Scientist: The target is a zinc finger CGNR domain-containing protein from Streptosporangiaceae.

Target sequence: MTLTALDGQRFRFDAGTLCLEFLLTGAIEPGERLREPADFVAWIGRSRLDVEGDVLAGQGDLVAAERLRGAIRHLAERAARREGYDTADLRALNEAAAAPPPVPVIGAALERGWSYPVTATQFLSAVARDAIELFSGPLVRRVRRCAGERCPLLFLDTSRPGNRRWCSMSRCGNRQKLRTRRA

Starting minibinder: GETYTREEAREIIREIMEDNAQQYLLAEEAEEFIRFFDRILADEGFFDEYMPEDDFKNFLKERLGLSESDAEDFYETYVNLVEEFRGALYN

Folding the sequences together gives this model.
Amino acid sequence: MTLTALDGQRFRFDAGTLCLEFLLTGAIEPGERLREPADFVAWIGRSRLDVEGDVLAGQGDLVAAERLRGAIRHLAERAARREGYDTADLRALNEAAAAPPPVPVIGAALERGWSYPVTATQFLSAVARDAIELFSGPLVRRVRRCAGERCPLLFLDTSRPGNRRWCSMSRCGNRQKLRTRRA
Amino acid sequence: GETYTREEAREIIREIMEDNAQQYLLAEEAEEFIRFFDRILADEGFFDEYMPEDDFKNFLKERLGLSESDAEDFYETYVNLVEEFRGALYN
């Protein structure tokens, strides 16, 4: 996903998984991205689920999104620091995951798609289920927070060496090197 | 502090690309990438023209086993660094 920093720099960020990508709805300037249902519809269409058809979202979905996002952020921040967890965050995951996720379909040309409309409740269930898989499995050890000064970005390090330190090669990595040379 | 010689700019760009290679590639693959990138750096036209995107990305994917997404990130990083330093050579 392409992000824009405060200085106007555009850069690519790969969160590595759906649940960490979802944190971008409230982790990056200008802060909250889901202010009305139409924002959520647009977000779902940009997400890594490849939702191309009709999406339905309501006001209550914004409240549910904020709650689930907070739980995932807390879990991911603690995982990145190798710390324990709050059971309230686990309850939030389980509650969202209980709803049905988007329903996959297969077309006559064997193409994969979704049963439309996709609802925001279904989307939040997919996010929560992705978080359950991440935090309950061995990949939790690869949850990272960008090493850049004051960078809030959390990602799953899917690199083969497992040595990814920066949200983006072209943003926090470059800025650190340039500061070092100028000093 | 924002102006660089071409030699300084090449050195900084090399260091950044090497650090990225060490993060995303196994040690032997990172060394191979660095040799590849050193040939690009040595070109007198390094700041004037980019290596073609498909040639760059295909080396990373086919020779070094990177995903299309990571190969894209490497190329964009290289281009963005050249763009940034090209502007700083003439402040």
């Amino acid at each position: 996903m392409t992000l824009t920093a405060l200085d106007g720099q555009r850069f690519r960020f790969d969160a590595g998984t759906l649940c960490l990508e979802f944190l971008l709805t409230g982790a990056i300037e200008p802060g909250e991205r889901l202010r009305e249902p139409a924002d959520f519809v647009a977000w779902i269409g940009r997400s890594r689920l490849d939702v191309e058809g009709d999406v339905l979202a309501g006001q209550g979905d914004l409240v549910a999104a904020e709650r689930l996002r907070g739980a995932i952020r807390h879990l991911a921040e603690r995982a990145a620091r190798r710390e324990g967890y709050d059971t309230a965050d686990l309850r939030a995951l389980n509650e969202a995951a209980a709803a049905p996720p988007p329903v996959p379909v297969i077309g006559a040309a064997l193409e994969r798609g979704w049963s439309y409309p996709v609802t925001a409740t279904q989307f939040l269930s997919a996010v929560a289920r992705d978080a359950i898989e991440l935090f309950s499995g061995p990949l939790v050890r690869r949850v990272r927070r960008c090493a850049g000064e004051r960078c809030p970005l959390l990602f799953l390090d899917t690199s083969r060496p497992g040595n990814r330190r920066w949200c983006s090669m072209s943003r926090c990595g470059n800025r650190q090197k340039l500061r070092t040379r100028r000093a | 502090g924002e102006t660089y010689t071409r030699e300084e700019a090449r050195e900084i760009i090399r260091e950044i690309m090497e650090d990225n290679a060490q993060q995303y590639l196994l040690a032997e693959e990172a060394e191979e990438f660095i040799r590849f990138f050193d040939r690009i750096l040595a070109d007198e036209g390094f700041f004037d023209e980019y290596m073609p995107e498909d040639d760059f990305k295909n080396f990373l994917k086919e020779r070094l086993g990177l995903s299309e997404s990571d190969a894209e990130d490497f190329y964009e990083t290289y281009v963005n660094l050249v763009e940034e330093f090209r502007g700083a050579l003439y402040n």

Colleague: All structures and effects here come from computed predictions of the complex, not from measurements.

Scientist: The first mutant is T77A, in the binder's fourth helix, where threonine rests on target M169. What happens?

Colleague: The change is expected to enhance affinity, and this mutant becomes the reference for comparison. Alanine contacts target M169 and S170, and its backbone hydrogen bonds to N174. Binder S69 and D73 lose their bonds to target R12, while D73 gains hydrogen bonds to the target backbone at M169 and S170. A smaller side chain probably lets the helix settle closer.

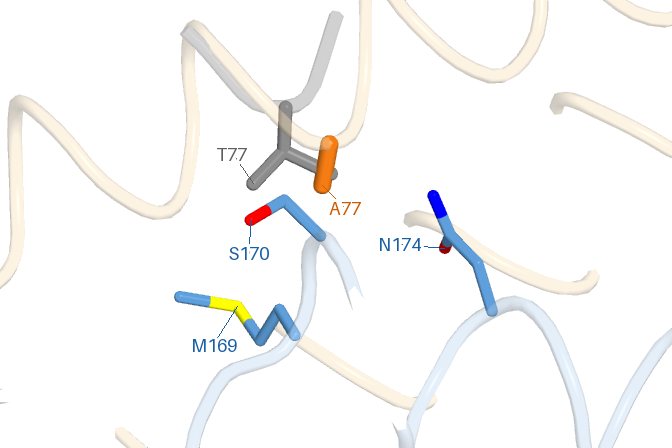
T77A beside target M169, S170 and N174, with the old side chain gray, the new one orange and target residues blue. In every panel, a dashed line is a polar contact in that particular model; only those that persist from model to model count as bonds in the text.

Scientist: In the first helix, binder D19 forms salt bridges with target R165 and K177. What about D19E?

Colleague: It is predicted to be tolerated without benefit, so D19 stays. Glutamate still touches target K177 but pairs with R181, while binder Q23 moves its hydrogen bond from the target's R165 backbone to K177. These exchanges may simply cancel.

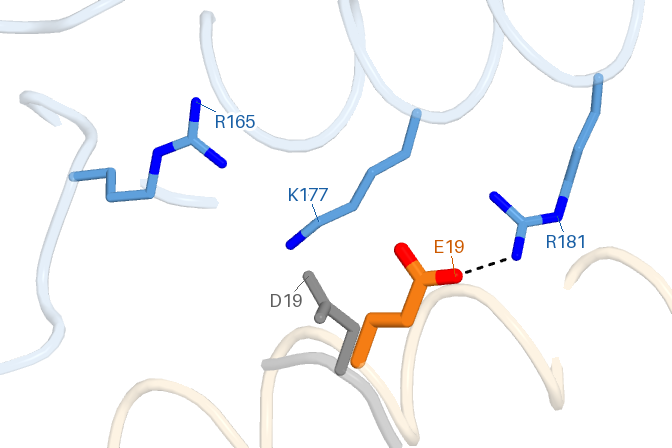
D19E with target R165, K177 and R181.

Scientist: Binder I16 lies against target K177, L178 and R181, and E29, in the binder's second helix, pairs with target R160. How do I16W and E29A fare together?

Colleague: They are predicted to destabilize the complex, and neither is kept. The binder cannot be placed reliably. Tryptophan may crowd the target helix, and alanine cannot form the salt bridge, but their effects cannot be separated.

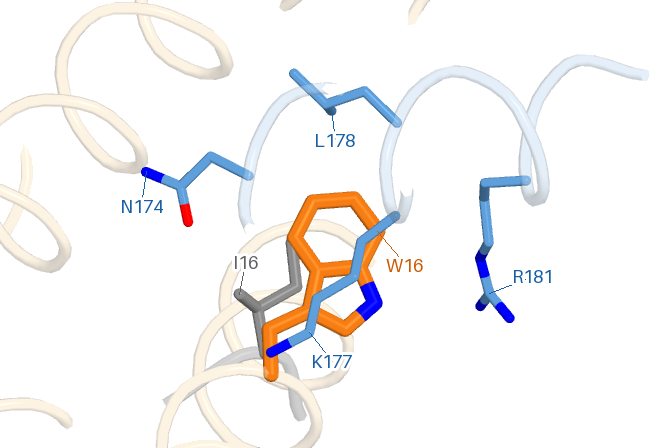
I16W with target N174, K177, L178 and R181.

Scientist: Binder Q23, in the first helix, touches target N163 and hydrogen bonds to the backbone of R165. What does Q23G do?

Colleague: It is predicted to be advantageous and joins the reference. Glycine only grazes target S159, P161, N163 and R164, so the contacts do not explain the gain. Perhaps glutamine fits awkwardly against this loop.

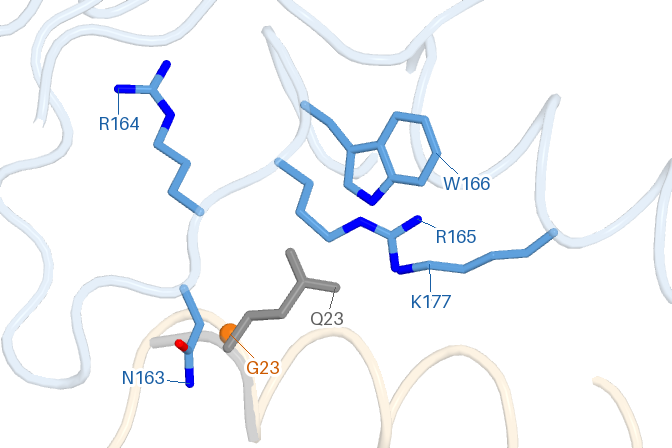
Q23G with target N163, R164, R165, W166 and K177.

Scientist: Binder N20 touches target M169 and hydrogen bonds to K177, while binder L81 sits against target N174 and L178. What about N20I with L81Y?

Colleague: A large loss of affinity is expected, so the reference stands. No dependable arrangement emerges. Isoleucine gives up a polar group and tyrosine may be too large for its site, so either or both could be responsible.

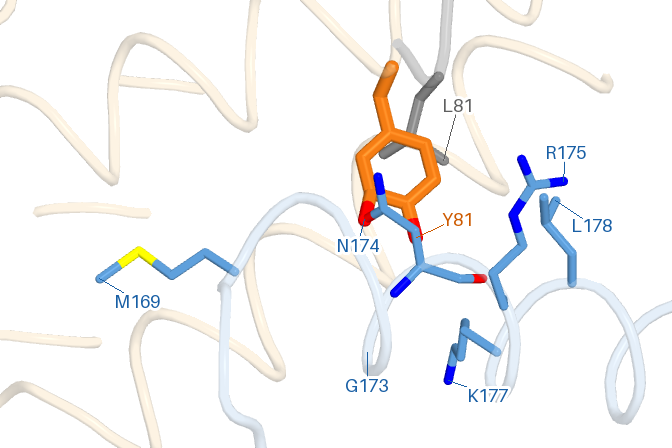
L81Y with target residues including M169, N174, K177 and L178.

Scientist: Back in the first helix, binder I16 now contacts target K177 and L178. What comes of I16A?

Colleague: That is expected to reduce affinity, and isoleucine stays. Alanine still reaches target K177 but loses L178, which suggests that the larger side chain supplies useful hydrophobic contact with the target helix.

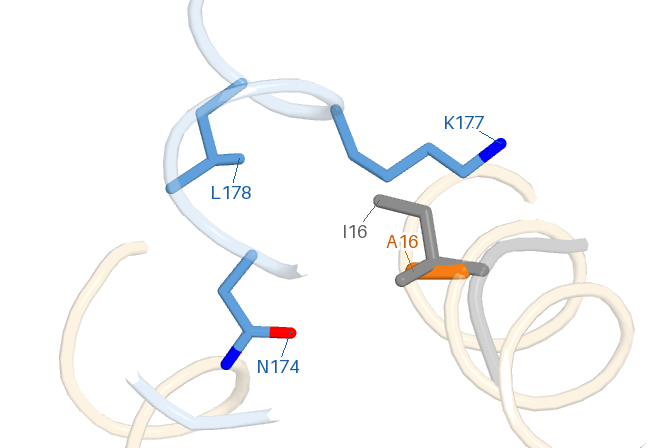
I16A with target N174, K177 and L178.

Scientist: L25, in a binder loop, only brushes target R160 and P161. And L25M?

Colleague: The change is predicted to be damaging and is dropped. Methionine retains just a faint contact with target P161. Such marginal contacts offer no clear explanation.

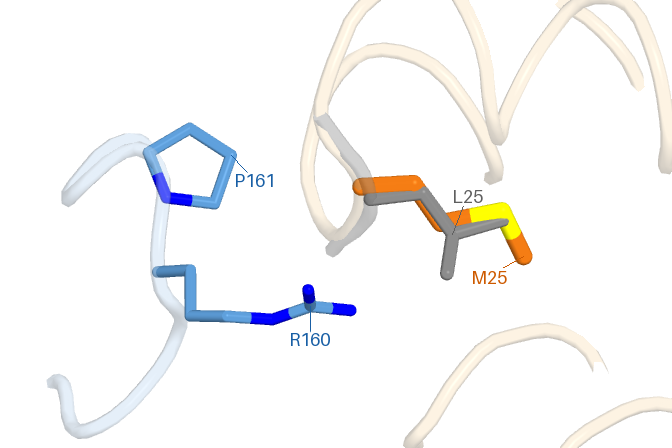
L25M with target R160 and P161.

Scientist: Binder N20, in the first helix, has its contact with target M169 and its hydrogen bond to K177. How does N20H do?

Colleague: It is predicted to stabilize the complex, giving a new reference. Histidine lies against target M169, G173 and K177 and hydrogen bonds to N174. Its ring plausibly fills the space over target G173, which has no side chain, while still offering a polar partner.

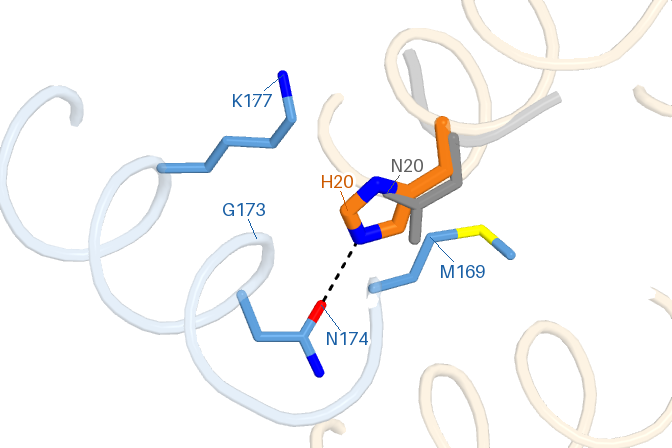
N20H with target M169, G173, N174 and K177.

Scientist: In the fourth helix, binder L81 leans on target N174 and L178. What is the effect of L81Q?

Colleague: It is predicted to be severely damaging, so leucine remains. The binder's position becomes uncertain. Glutamine is of broadly similar size, so the likely problem is a polar amide where target L178 favors a hydrophobic neighbor.

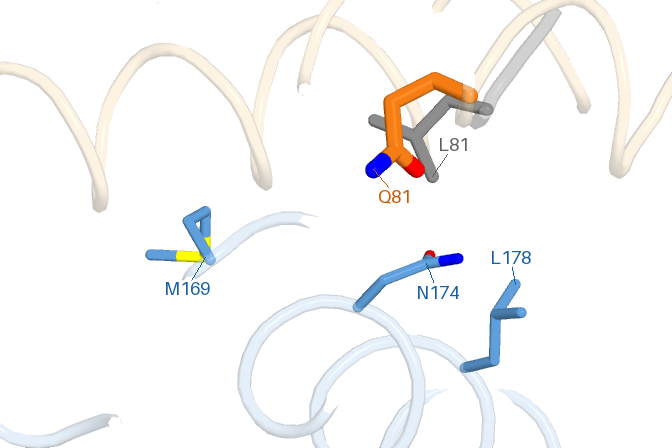
L81Q with target M169, N174 and L178.

Scientist: Binder A77 touches target M169 and S170, with a backbone hydrogen bond to N174. Binder E84 touches target L178 and pairs with R182. What about A77V plus E84G?

Colleague: Together they are predicted to destabilize the complex greatly, and both are discarded. There is no reliable structure to inspect. Valine may crowd a close contact, while glycine removes a salt bridge and can loosen a helix. Neither can be singled out.

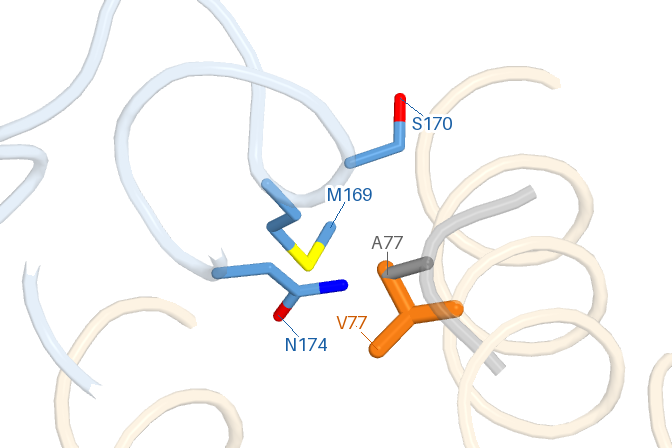
A77V with target M169, S170 and N174.

Scientist: Binder E15, in the first helix, forms a salt bridge with target R181. What happens with E15R?

Colleague: Affinity is expected to fall, so the reference keeps glutamate. The arginine still touches target R181, but it puts two positive charges together, probably turning attraction into repulsion.

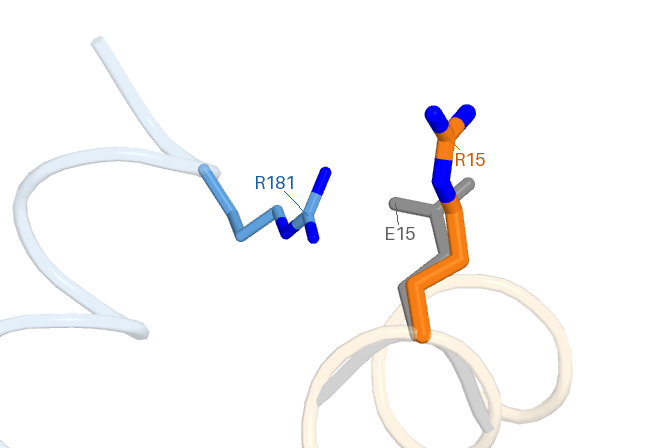
E15R with target R181.

Scientist: The binder's loop residue L26 rests on target R160. How about L26F?

Colleague: This mutant is predicted to destabilize the complex and is set aside. Phenylalanine touches both target R160 and P161, so the contacts do not account for the loss. Touching more of the target need not mean fitting it better.

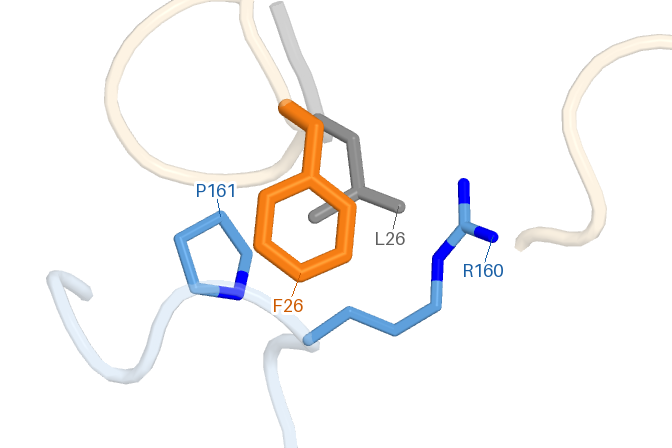
L26F with target R160 and P161.

Scientist: Returning to binder A77, next to target M169, S170 and N174, what does A77L do alone?

Colleague: It is expected to reduce affinity sharply, and alanine stays. The prediction settles on no trustworthy placement. Leucine probably needs more room than exists between the binder helix and this target loop.

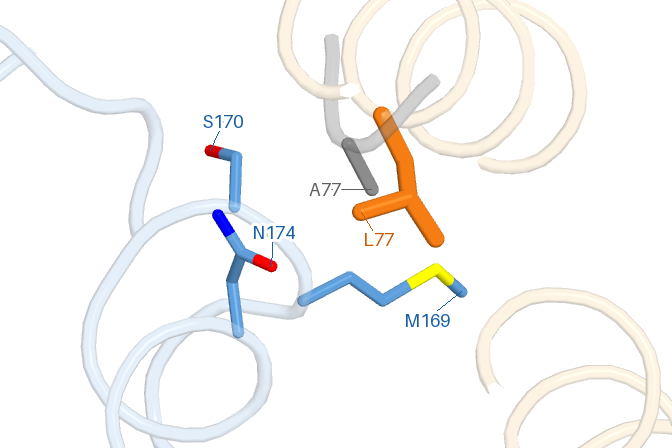
A77L with target M169, S170 and N174.

Scientist: And A77I, replacing the same alanine against target M169 and S170?

Colleague: It too is predicted to be highly damaging and is not kept. The binding geometry is again uncertain. Isoleucine branches near the backbone, as threonine and valine do, and leucine branches farther out. Every design with one of these fares worse than its alanine counterpart, which points to size as the shared problem.

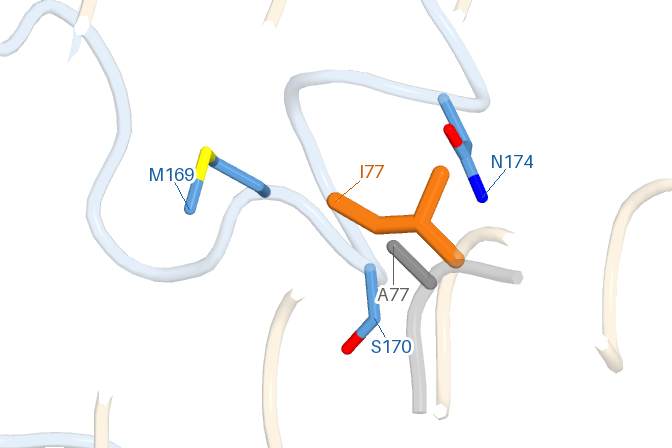
A77I with target M169, S170 and N174.

Scientist: What about L81R, at the binder leucine that meets target N174 and L178?

Colleague: Strong destabilization is predicted, leaving the reference unchanged. The new contacts cannot be read with confidence. Arginine would bring a long, positively charged side chain to a hydrophobic contact on an already basic helix. As with glutamine, losing leucine's compact nonpolar shape is a plausible cause.

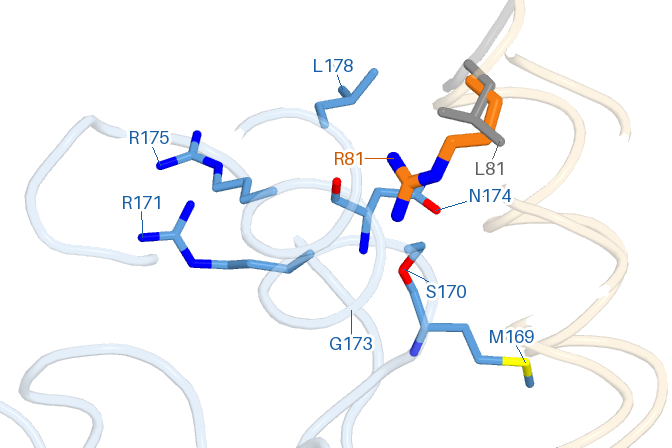
L81R laid onto the earlier design's pose, with target residues including R171, N174, R175 and L178.

Scientist: Binder Q22, in the first helix, makes only glancing contact with target P161 and N163. What does Q22Y give?

Colleague: Predicted affinity is essentially unchanged, so glutamine stays. Tyrosine merely skims target P161. This position seems too peripheral for the ring to contribute.

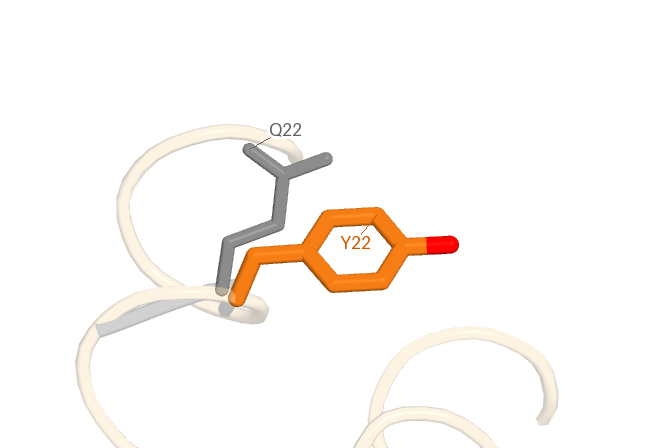
Q22Y, with no target residue close enough to be drawn.

Scientist: Binder D19 now forms a salt bridge with target K177, and binder G23 scarcely meets target S159, P161, N163 and R164. What about D19E with G23E?

Colleague: The pair is expected to enhance affinity greatly, and both enter the reference. Binder E19 forms salt bridges with target K177 and R181, while binder E23 pairs with target K177 and hydrogen bonds to W166. Binder I16 and E84 also gain packing against target R181 and R182, respectively. The two glutamates appear to have the reach and charge to suit this basic patch. D19E alone is predicted to be neutral, but in an earlier background with N20 and Q23, so the credit cannot go to G23E alone.

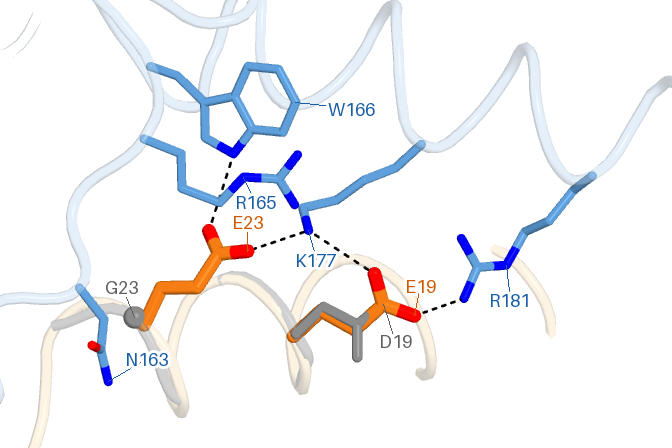
G23E and D19E with target N163, R165, W166, K177 and R181.

Scientist: Binder E76, in the fourth helix, lies against target R12. How does E76N fare?

Colleague: It is predicted to be tolerated, with no gain, so E76 is retained. Asparagine makes only slight contact with target R12 and S170, suggesting that the original contact contributes little.

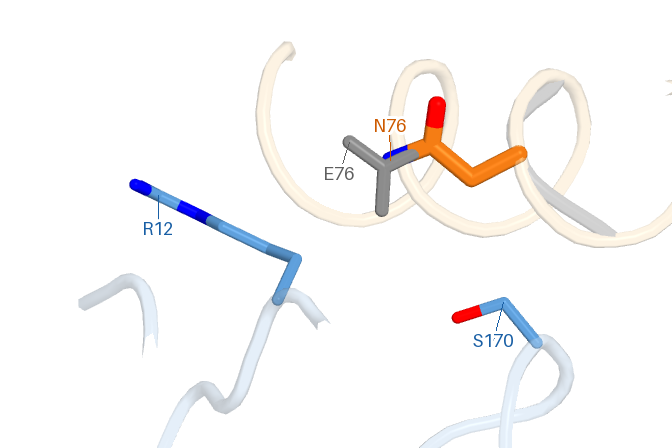
E76N with target R12 and S170.

Scientist: Which design comes out best overall?

Colleague: The reference carrying D19E, N20H, Q23E and T77A, with position 23 reached by way of glycine. It is expected to have much higher affinity than the starting design, and its interface is predicted with confidence.

Final sequence: GETYTREEAREIIREIMEEHAQEYLLAEEAEEFIRFFDRILADEGFFDEYMPEDDFKNFLKERLGLSESDAEDFYEAYVNLVEEFRGALYN

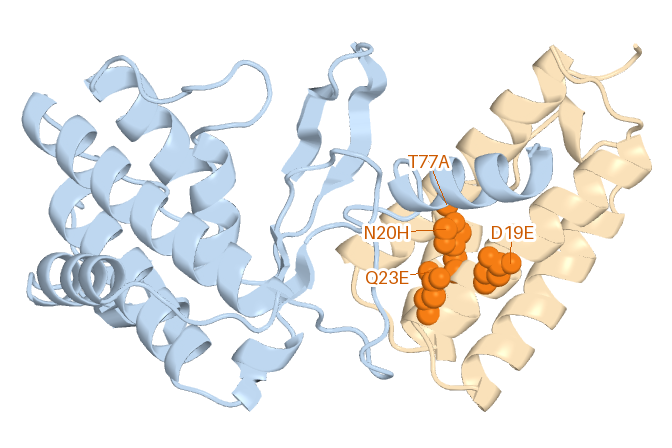
The whole final complex, with the target pale blue, the binder pale orange and side chains that differ from the start as orange spheres.

Scientist: What does this target want from a binder?

Colleague: The predictions favor a closely fitted center bordered by acidic side chains. At the center, binder position 77 does best with a small alanine against target M169 and S170, and position 20 with a histidine that covers target G173 and hydrogen bonds to N174. Binder I16 and L81 supply medium-sized hydrophobic side chains against target L178.

Along the target's basic helix, the predictions favor glutamate at binder position 15, and at 19 and 23 together, to meet target K177 and R181. Binder E29 and E84 also form modelled salt bridges, with target R160 and R182, though no mutant isolates their value.

The predictions argue against bulk at binder position 77, polar or charged replacements at 81, trimming 16 to alanine and a positive charge at 15. At the edges, they prefer the binder's loop leucines to methionine at 25 or phenylalanine at 26, while the changes tried at 22 and 76 make little difference.